The binder covers a patch on the STAS domain of RsbRB, an RsbT co-antagonist protein from Bacillus subtilis, made up of one helix, the loops on either side of it and a neighboring strand. Small hydrophobic side chains and glutamines line the helix, while the loops and strand offer larger hydrophobic groups and exposed backbone.

Target sequence: SSPVITLSKSTALLPLVGDIDTERAKFILENTLQACAKRRVEHLLIDLSGVVVVDTMVAHQIFKLIEALNLIGVRSTLSGIRPEIAQTAVQLGIDFSNITIKTNLAQALNYH

Starting design, a helical minibinder of 83 residues: MSKEIKRKKLAKEMAKKSKGMNEEELKQFLIDILKEKADPDRADEYVEGLFKDGEVNKEIKKNPHIYKKRIFLFVGLLIQAAQ

Modelled complex:
Amino acid sequence: SSPVITLSKSTALLPLVGDIDTERAKFILENTLQACAKRRVEHLLIDLSGVVVVDTMVAHQIFKLIEALNLIGVRSTLSGIRPEIAQTAVQLGIDFSNITIKTNLAQALNYH
Amino acid sequence: MSKEIKRKKLAKEMAKKSKGMNEEELKQFLIDILKEKADPDRADEYVEGLFKDGEVNKEIKKNPHIYKKRIFLFVGLLIQAAQ
Repeated sequence: SSPVITLSKSTALLPLVGDIDTERAKFILENTLQACAKRRVEHLLIDLSGVVVVDTMVAHQIFKLIEALNLIGVRSTLSGIRPEIAQTAVQLGIDFSNITIKTNLAQALNYH
Repeated sequence: MSKEIKRKKLAKEMAKKSKGMNEEELKQFLIDILKEKADPDRADEYVEGLFKDGEVNKEIKKNPHIYKKRIFLFVGLLIQAAQ
């Protein structure tokens, strides 16, 4: 699984790396949501730089996580969106109104 | 001005400037924008990916005006991500 890494009192990092199937995506979502709620995280950085191939179901799970986090007061910043993931986001019609995007993790860390 | 409002304004400007372009012209138009304002090393890859025929949302590609609008909004996101 991908651990949620504490960066500061209010900020955590979820580094997504490698091939993620639907079952693993669901586990990561549940674990991440629980960790953010327990630690009272205010901001989650989600780094996608290590994820090259994302099927539709995995992309859906990632955005469900972001929506669930928003409902409990956790803001999300995405970094490392590769062209393949951009294609999926456009095809799914993802609404980025409440999401911050940065080119890479370094820029996401400086944003906060 | 909020980043969302700026993105919508950029998308409208791209739609206006790209009127009458065929797909190859539109691809080059967007590549040039991304090389200037976002990620010159990956501009070609992003645009090719955004126009790639895929298995997802084939019904959406049957409606090119909706798909093109989504592409413009996402290009705006890439520009903002680089700032």

All structures here are computed, and each effect on binding is judged from a model's assessment of the interface, not from a measurement.

At the start, the binder's third helix lies against target Pro83, Ala86, Gln87, Val90 and Gln91. Its fifth helix runs from target Val90 across Phe96 to Ile101 and Thr103, and its first helix reaches target Phe96 and Ser97. Each trial makes replacements in the best design so far, called the template, and is compared with it.

Trial 1 makes the replacement Y46W in the third helix. Binder Tyr46 donates a hydrogen bond to the backbone of target Ile81 and rests against Pro83 and Ala86. The predicted effect is negative, and the starting design remains the template. The variant cannot be placed reliably on the target, so its contacts are unknown. Tryptophan may be too broad for the space beside the start of the target helix.

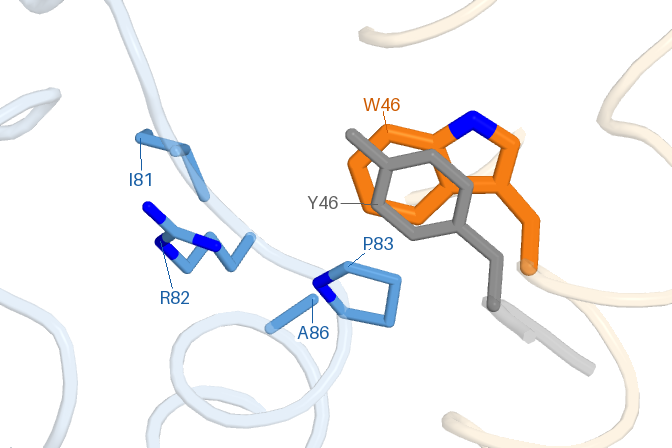
Y46W beside target Ile81, Arg82, Pro83 and Ala86, with the old side chain in gray, the new one in orange and target residues in blue. The close-ups each come from a single predicted structure, whose polar contacts are dashed; the text follows the consensus of the predictions, so the two can differ.

Trial 2 combines K17I+A38G, in the binder's first and second helices. Neither Lys17 nor Ala38 keeps up a contact with the target. Computed binding stays about level, and the pair is not carried forward. The new residues also stay clear of the target. Elsewhere, binder Lys3 and Asp53 gain hydrogen bonds to target Tyr111 and Gln87, respectively, while some packing against target Gln87 and Gln91 is lost. These shifts may offset one another or simply matter little.

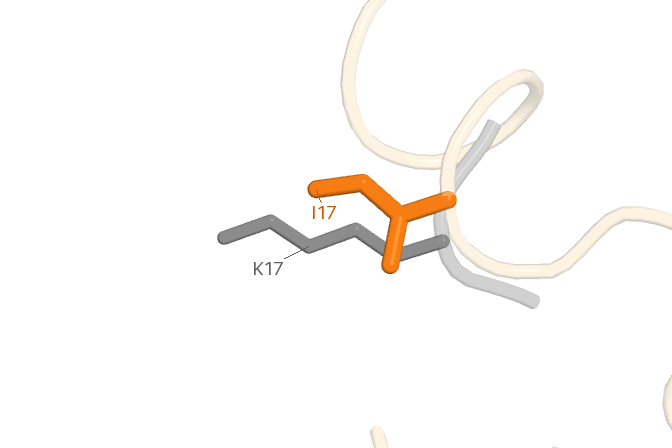
K17I on the binder, with no target residue near enough to be drawn.

Trial 3 tests Y46L, exchanging the binder tyrosine that meets target Ile81, Pro83 and Ala86 for an aliphatic side chain. The replacement is predicted to be tolerated, with no clear gain, so the template is unchanged. The modelled arrangement is too uncertain to show what Leu46 touches. Because a leucine side chain cannot form hydrogen bonds, the result tentatively suggests that hydrophobic fit matters more here than the tyrosine hydroxyl.

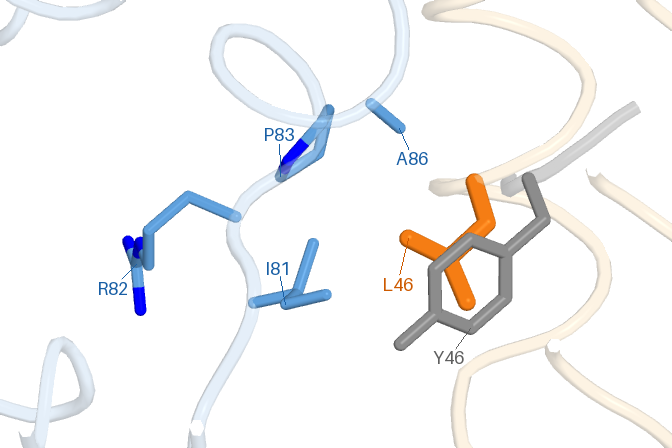
Y46L with target Ile81, Arg82, Pro83 and Ala86.

Trial 4 moves to the fifth helix with F74V. Binder Phe74 sits against target Ala86, Val90 and Phe96, bridging the helix and the loop after it. Predicted affinity falls, and Phe74 stays. No dependable binding geometry emerges for the variant. Valine is hydrophobic but much shorter, and probably cannot span the surface that the ring covers.

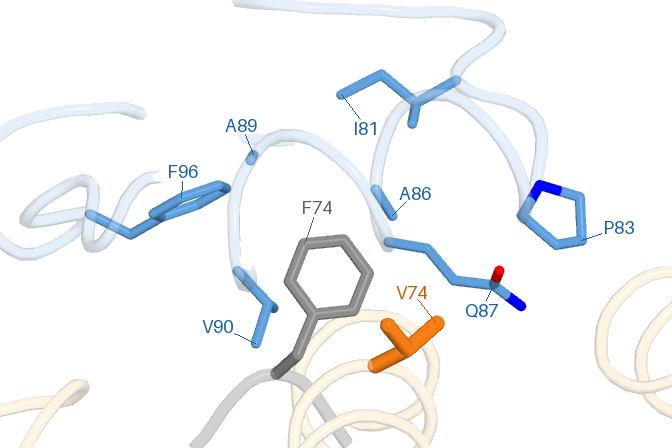
F74V among target Ile81, Pro83, Ala86, Gln87, Ala89, Val90 and Phe96.

In trial 5, E4I alters the first helix, where binder Glu4 lies against target Ser97 and forms a hydrogen bond with it. The calculation disfavors the change, and the template keeps Glu4. The contacts of Ile4 cannot be read with confidence. An isoleucine side chain cannot accept a hydrogen bond, so losing a polar partner for this target loop is a plausible cause.

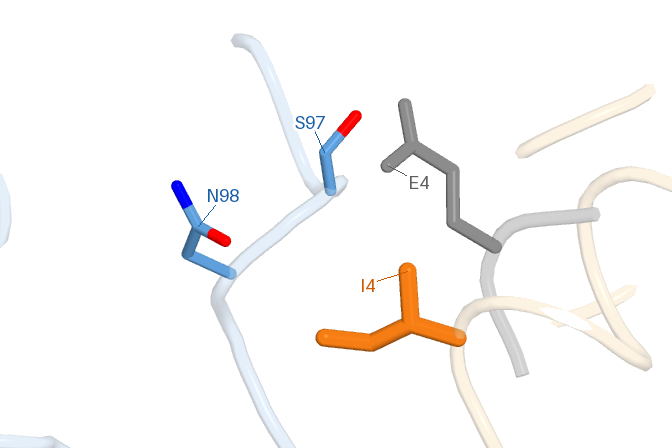
E4I near target Ser97 and Asn98.

Trial 6 introduces Y46I, again removing the binder tyrosine's bond to the backbone of target Ile81 and its ring from Pro83 and Ala86. Computed binding goes down, so Tyr46 is retained. There is no trustworthy model of the new contacts. Leucine has the same size and also lacks the hydroxyl, which points to shape: isoleucine branches next to the backbone, suits a helix less well and may fit this surface poorly. Together with the tryptophan result, this suggests that hydrophobicity alone is not enough at position 46.

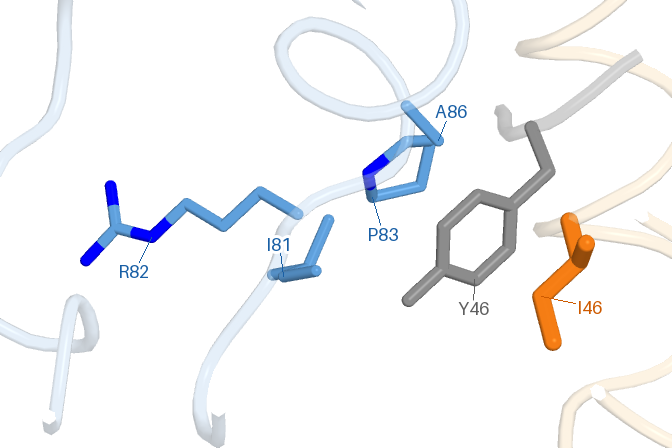
Y46I with target Ile81, Arg82, Pro83 and Ala86.

Trial 7 pairs R42F+V56Y. Binder Arg42, in a loop, lies near the similarly charged target Arg82, and binder Val56, at the end of the third helix, leans on target Gln91. The pair is predicted to be damaging and is dropped. The binder's placement becomes uncertain. Removing a charge repulsion might be expected to help, but either aromatic ring could be hard to accommodate, and the two effects cannot be separated.

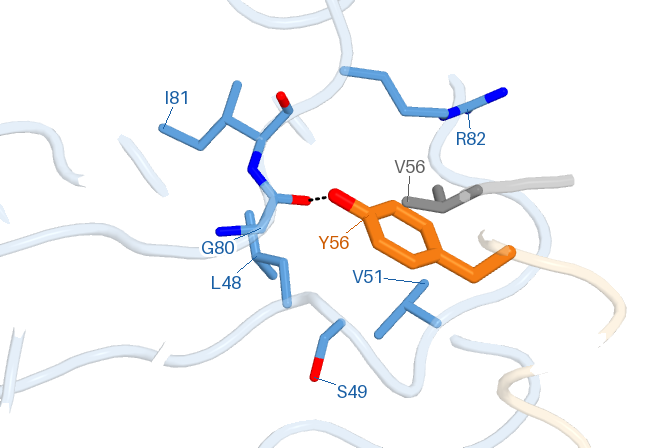
V56Y, with the old binder laid onto the new pose and target Leu48, Ser49, Val51, Gly80, Ile81 and Arg82 drawn.

Trial 8 makes N57S+Y67H. Binder Asn57, in the loop after the third helix, touches target Gln91, while binder Tyr67, in the fifth helix, covers target Val90. Predicted affinity drops, and the starting design is still the template. The complex is not defined well enough to assign new contacts. Both side chains become smaller and may leave the end of the target helix less covered, though neither can be blamed individually.

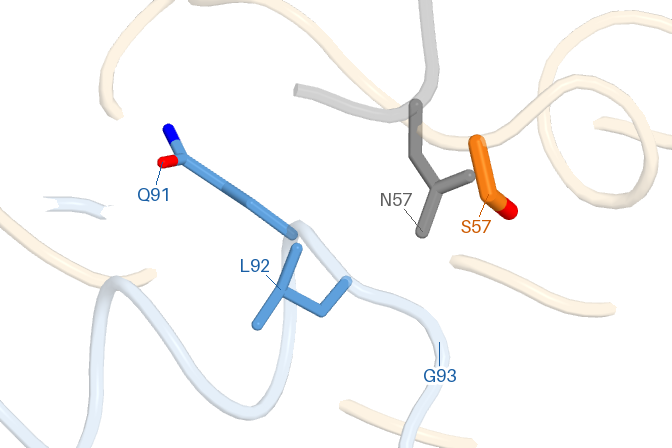
N57S, with the old binder superposed on the new pose, near target Gln91, Leu92 and Gly93.

Trial 9 tests N57W alone, putting a large ring in place of the binder asparagine that touches target Gln91. The predicted effect is positive, and this variant becomes the template. Trp57 itself has no persistent contact with the target. Instead, target Gln87 gains hydrogen bonds from binder Asp53 and the backbone of Leu50, as well as packing from Val56. Binder Glu4 loses its bond to target Ser97, and binder Tyr46 and Val56 lose their packing on target Ala86 and Gln91, respectively. The benefit may come indirectly from a resettling of the third helix.

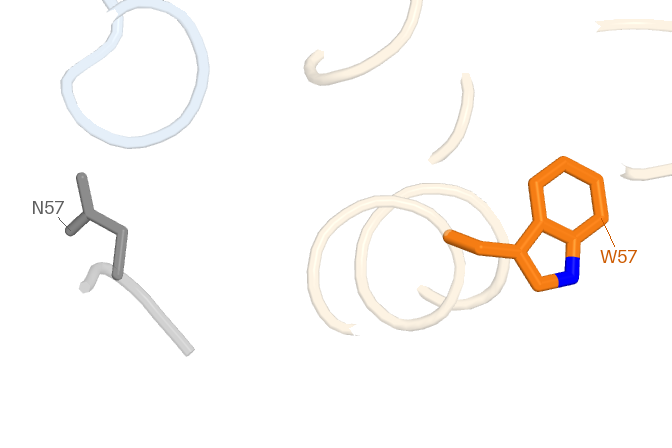
N57W, with the old binder laid onto the new pose and no target residue close enough to be drawn.

Trial 10 adds a methyl group within the third helix through G49A. In the template, binder Gly49 only grazes target Gln87. Computed binding goes up, and Ala49 joins Trp57 in the template. The alanine rests against target Pro83. It probably fills a small gap beside the nonpolar proline ring, and it may also steady the helix, since alanine favors that conformation far more than glycine does.

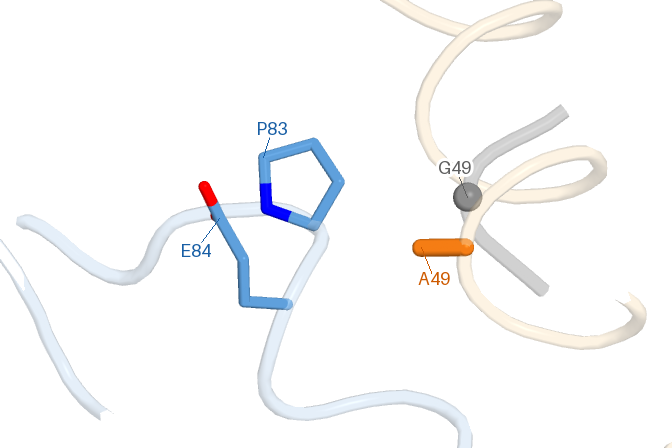
G49A beside target Pro83 and Glu84.

Trial 11 applies W57N+I60V, restoring the loop asparagine and shortening a side chain in the fourth helix. Neither Trp57 nor Ile60 of the binder is in regular contact with the target. The pair is favored by the calculation, and both replacements are carried forward. Asn57 brushes target Gln91, and Val60 stays off the interface. Binder Tyr46 regains target Ala86, and binder Val56 and Tyr67 settle against target Gln91. Contacts from binder Arg42, Asp53 and Ile71 to target Pro83, Gln87 and Val90, respectively, are lost. These exchanges do not clearly explain the gain, and neither replacement can take the credit alone, but tryptophan is evidently dispensable in this setting.

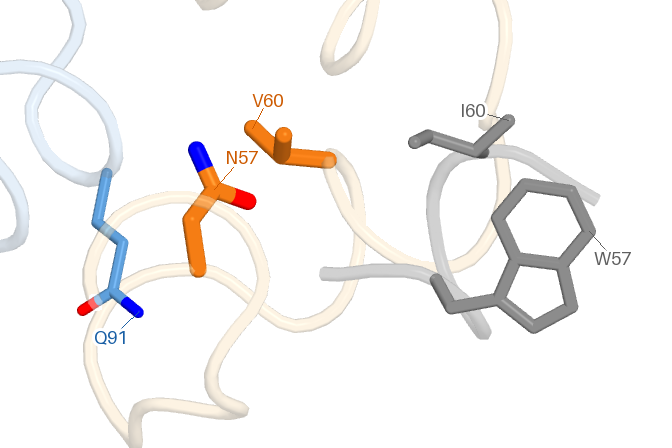
W57N+I60V, with the old binder superposed on the new pose and target Gln91 drawn.

Trial 12 makes D53V in the third helix, where binder Asp53 has only glancing contact with target Gln87 and Gln91. Predicted affinity rises slightly, and Val53 enters the template. The valine nestles against both glutamines, whose methylene groups may suit a compact nonpolar neighbor better than a carboxylate. Among other shifts, target Gln87 trades a backbone hydrogen bond with binder Lys52 for one with Ala49, and target Gln91 loses its packing with binder Val56, which may limit the gain.

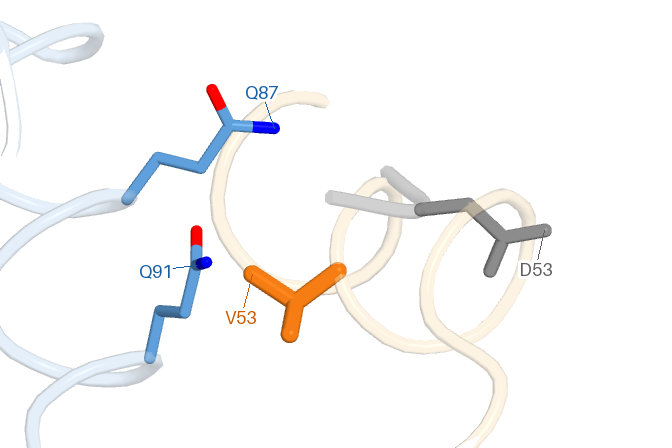
D53V with target Gln87 and Gln91.

Trial 13 places Q83Y at the binder's C terminus, where Gln83 makes only marginal contact with target Lys102. The predicted effect is neutral, and the template keeps its glutamine. Tyr83 forms a hydrogen bond to target Lys102 through its backbone, so the ring itself appears to add little.

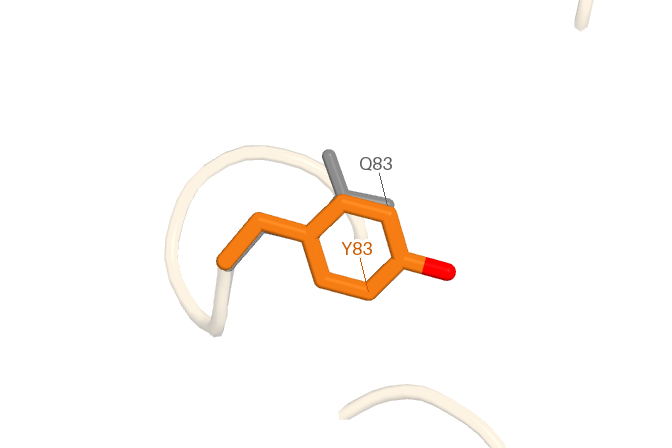
Q83Y on the binder, with no target residue within drawing distance.

Trial 14 tries Q83K, putting a positive charge on the same binder residue that skims target Lys102. Computed binding is essentially unchanged, and the replacement is not kept. Lys83 also makes a backbone hydrogen bond to target Lys102, while small gains in packing elsewhere come with lost hydrogen bonds. Since glutamine, tyrosine and lysine fare alike, this terminal side chain probably contributes little.

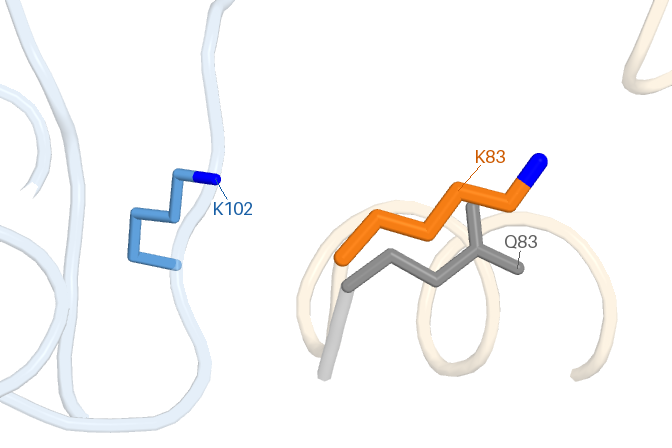
Q83K near target Lys102.

The best design overall is the template from trial 12, which differs from the start by G49A+D53V+I60V: MSKEIKRKKLAKEMAKKSKGMNEEELKQFLIDILKEKADPDRADEYVEALFKVGEVNKEVKKNPHIYKKRIFLFVGLLIQAAQ

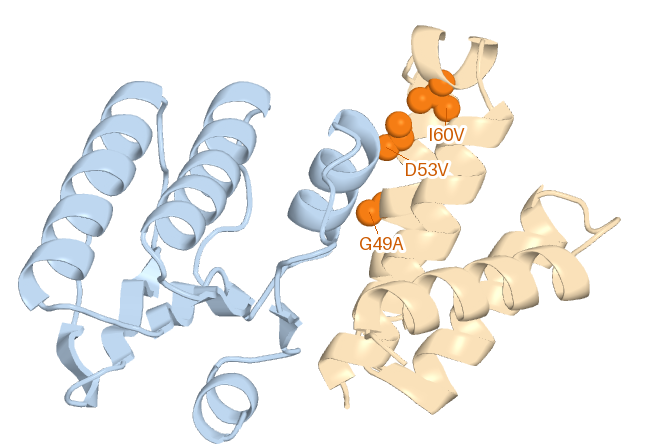
The whole final complex, with the target in pale blue, the binder in pale orange and the side chains that differ from the start as orange spheres.

This design ranks far above the start in predicted binding, although its modelled interface is only moderately confident. The predictions favor a hydrophobic center, with binder Leu50 and a large side chain such as Phe74 over target Ala86 and Val90, and binder Leu77 over target Phe96 and Ile101. Hydrogen bonds surround it, from binder Glu4 to target Ser97, from binder Arg70 to the backbone of target Val90 and Gln91, and between the backbones of binder Ala81 and target Thr103. Binder positions 50, 70, 77 and 81 are untested, so their roles rest on modelled contacts alone.

Along the binder's third helix, the calculation favors tyrosine or leucine at 46, alanine at 49 against target Pro83 and, more weakly, valine at 53 against target Gln87 and Gln91. Binder Val60 is supported only together with the return to Asn57, and binder position 83 accepts every residue tried. The changes to avoid, on these predictions, are tryptophan or isoleucine at 46, valine at 74, isoleucine in place of the polar residue at 4, and the combinations R42F+V56Y and N57S+Y67H.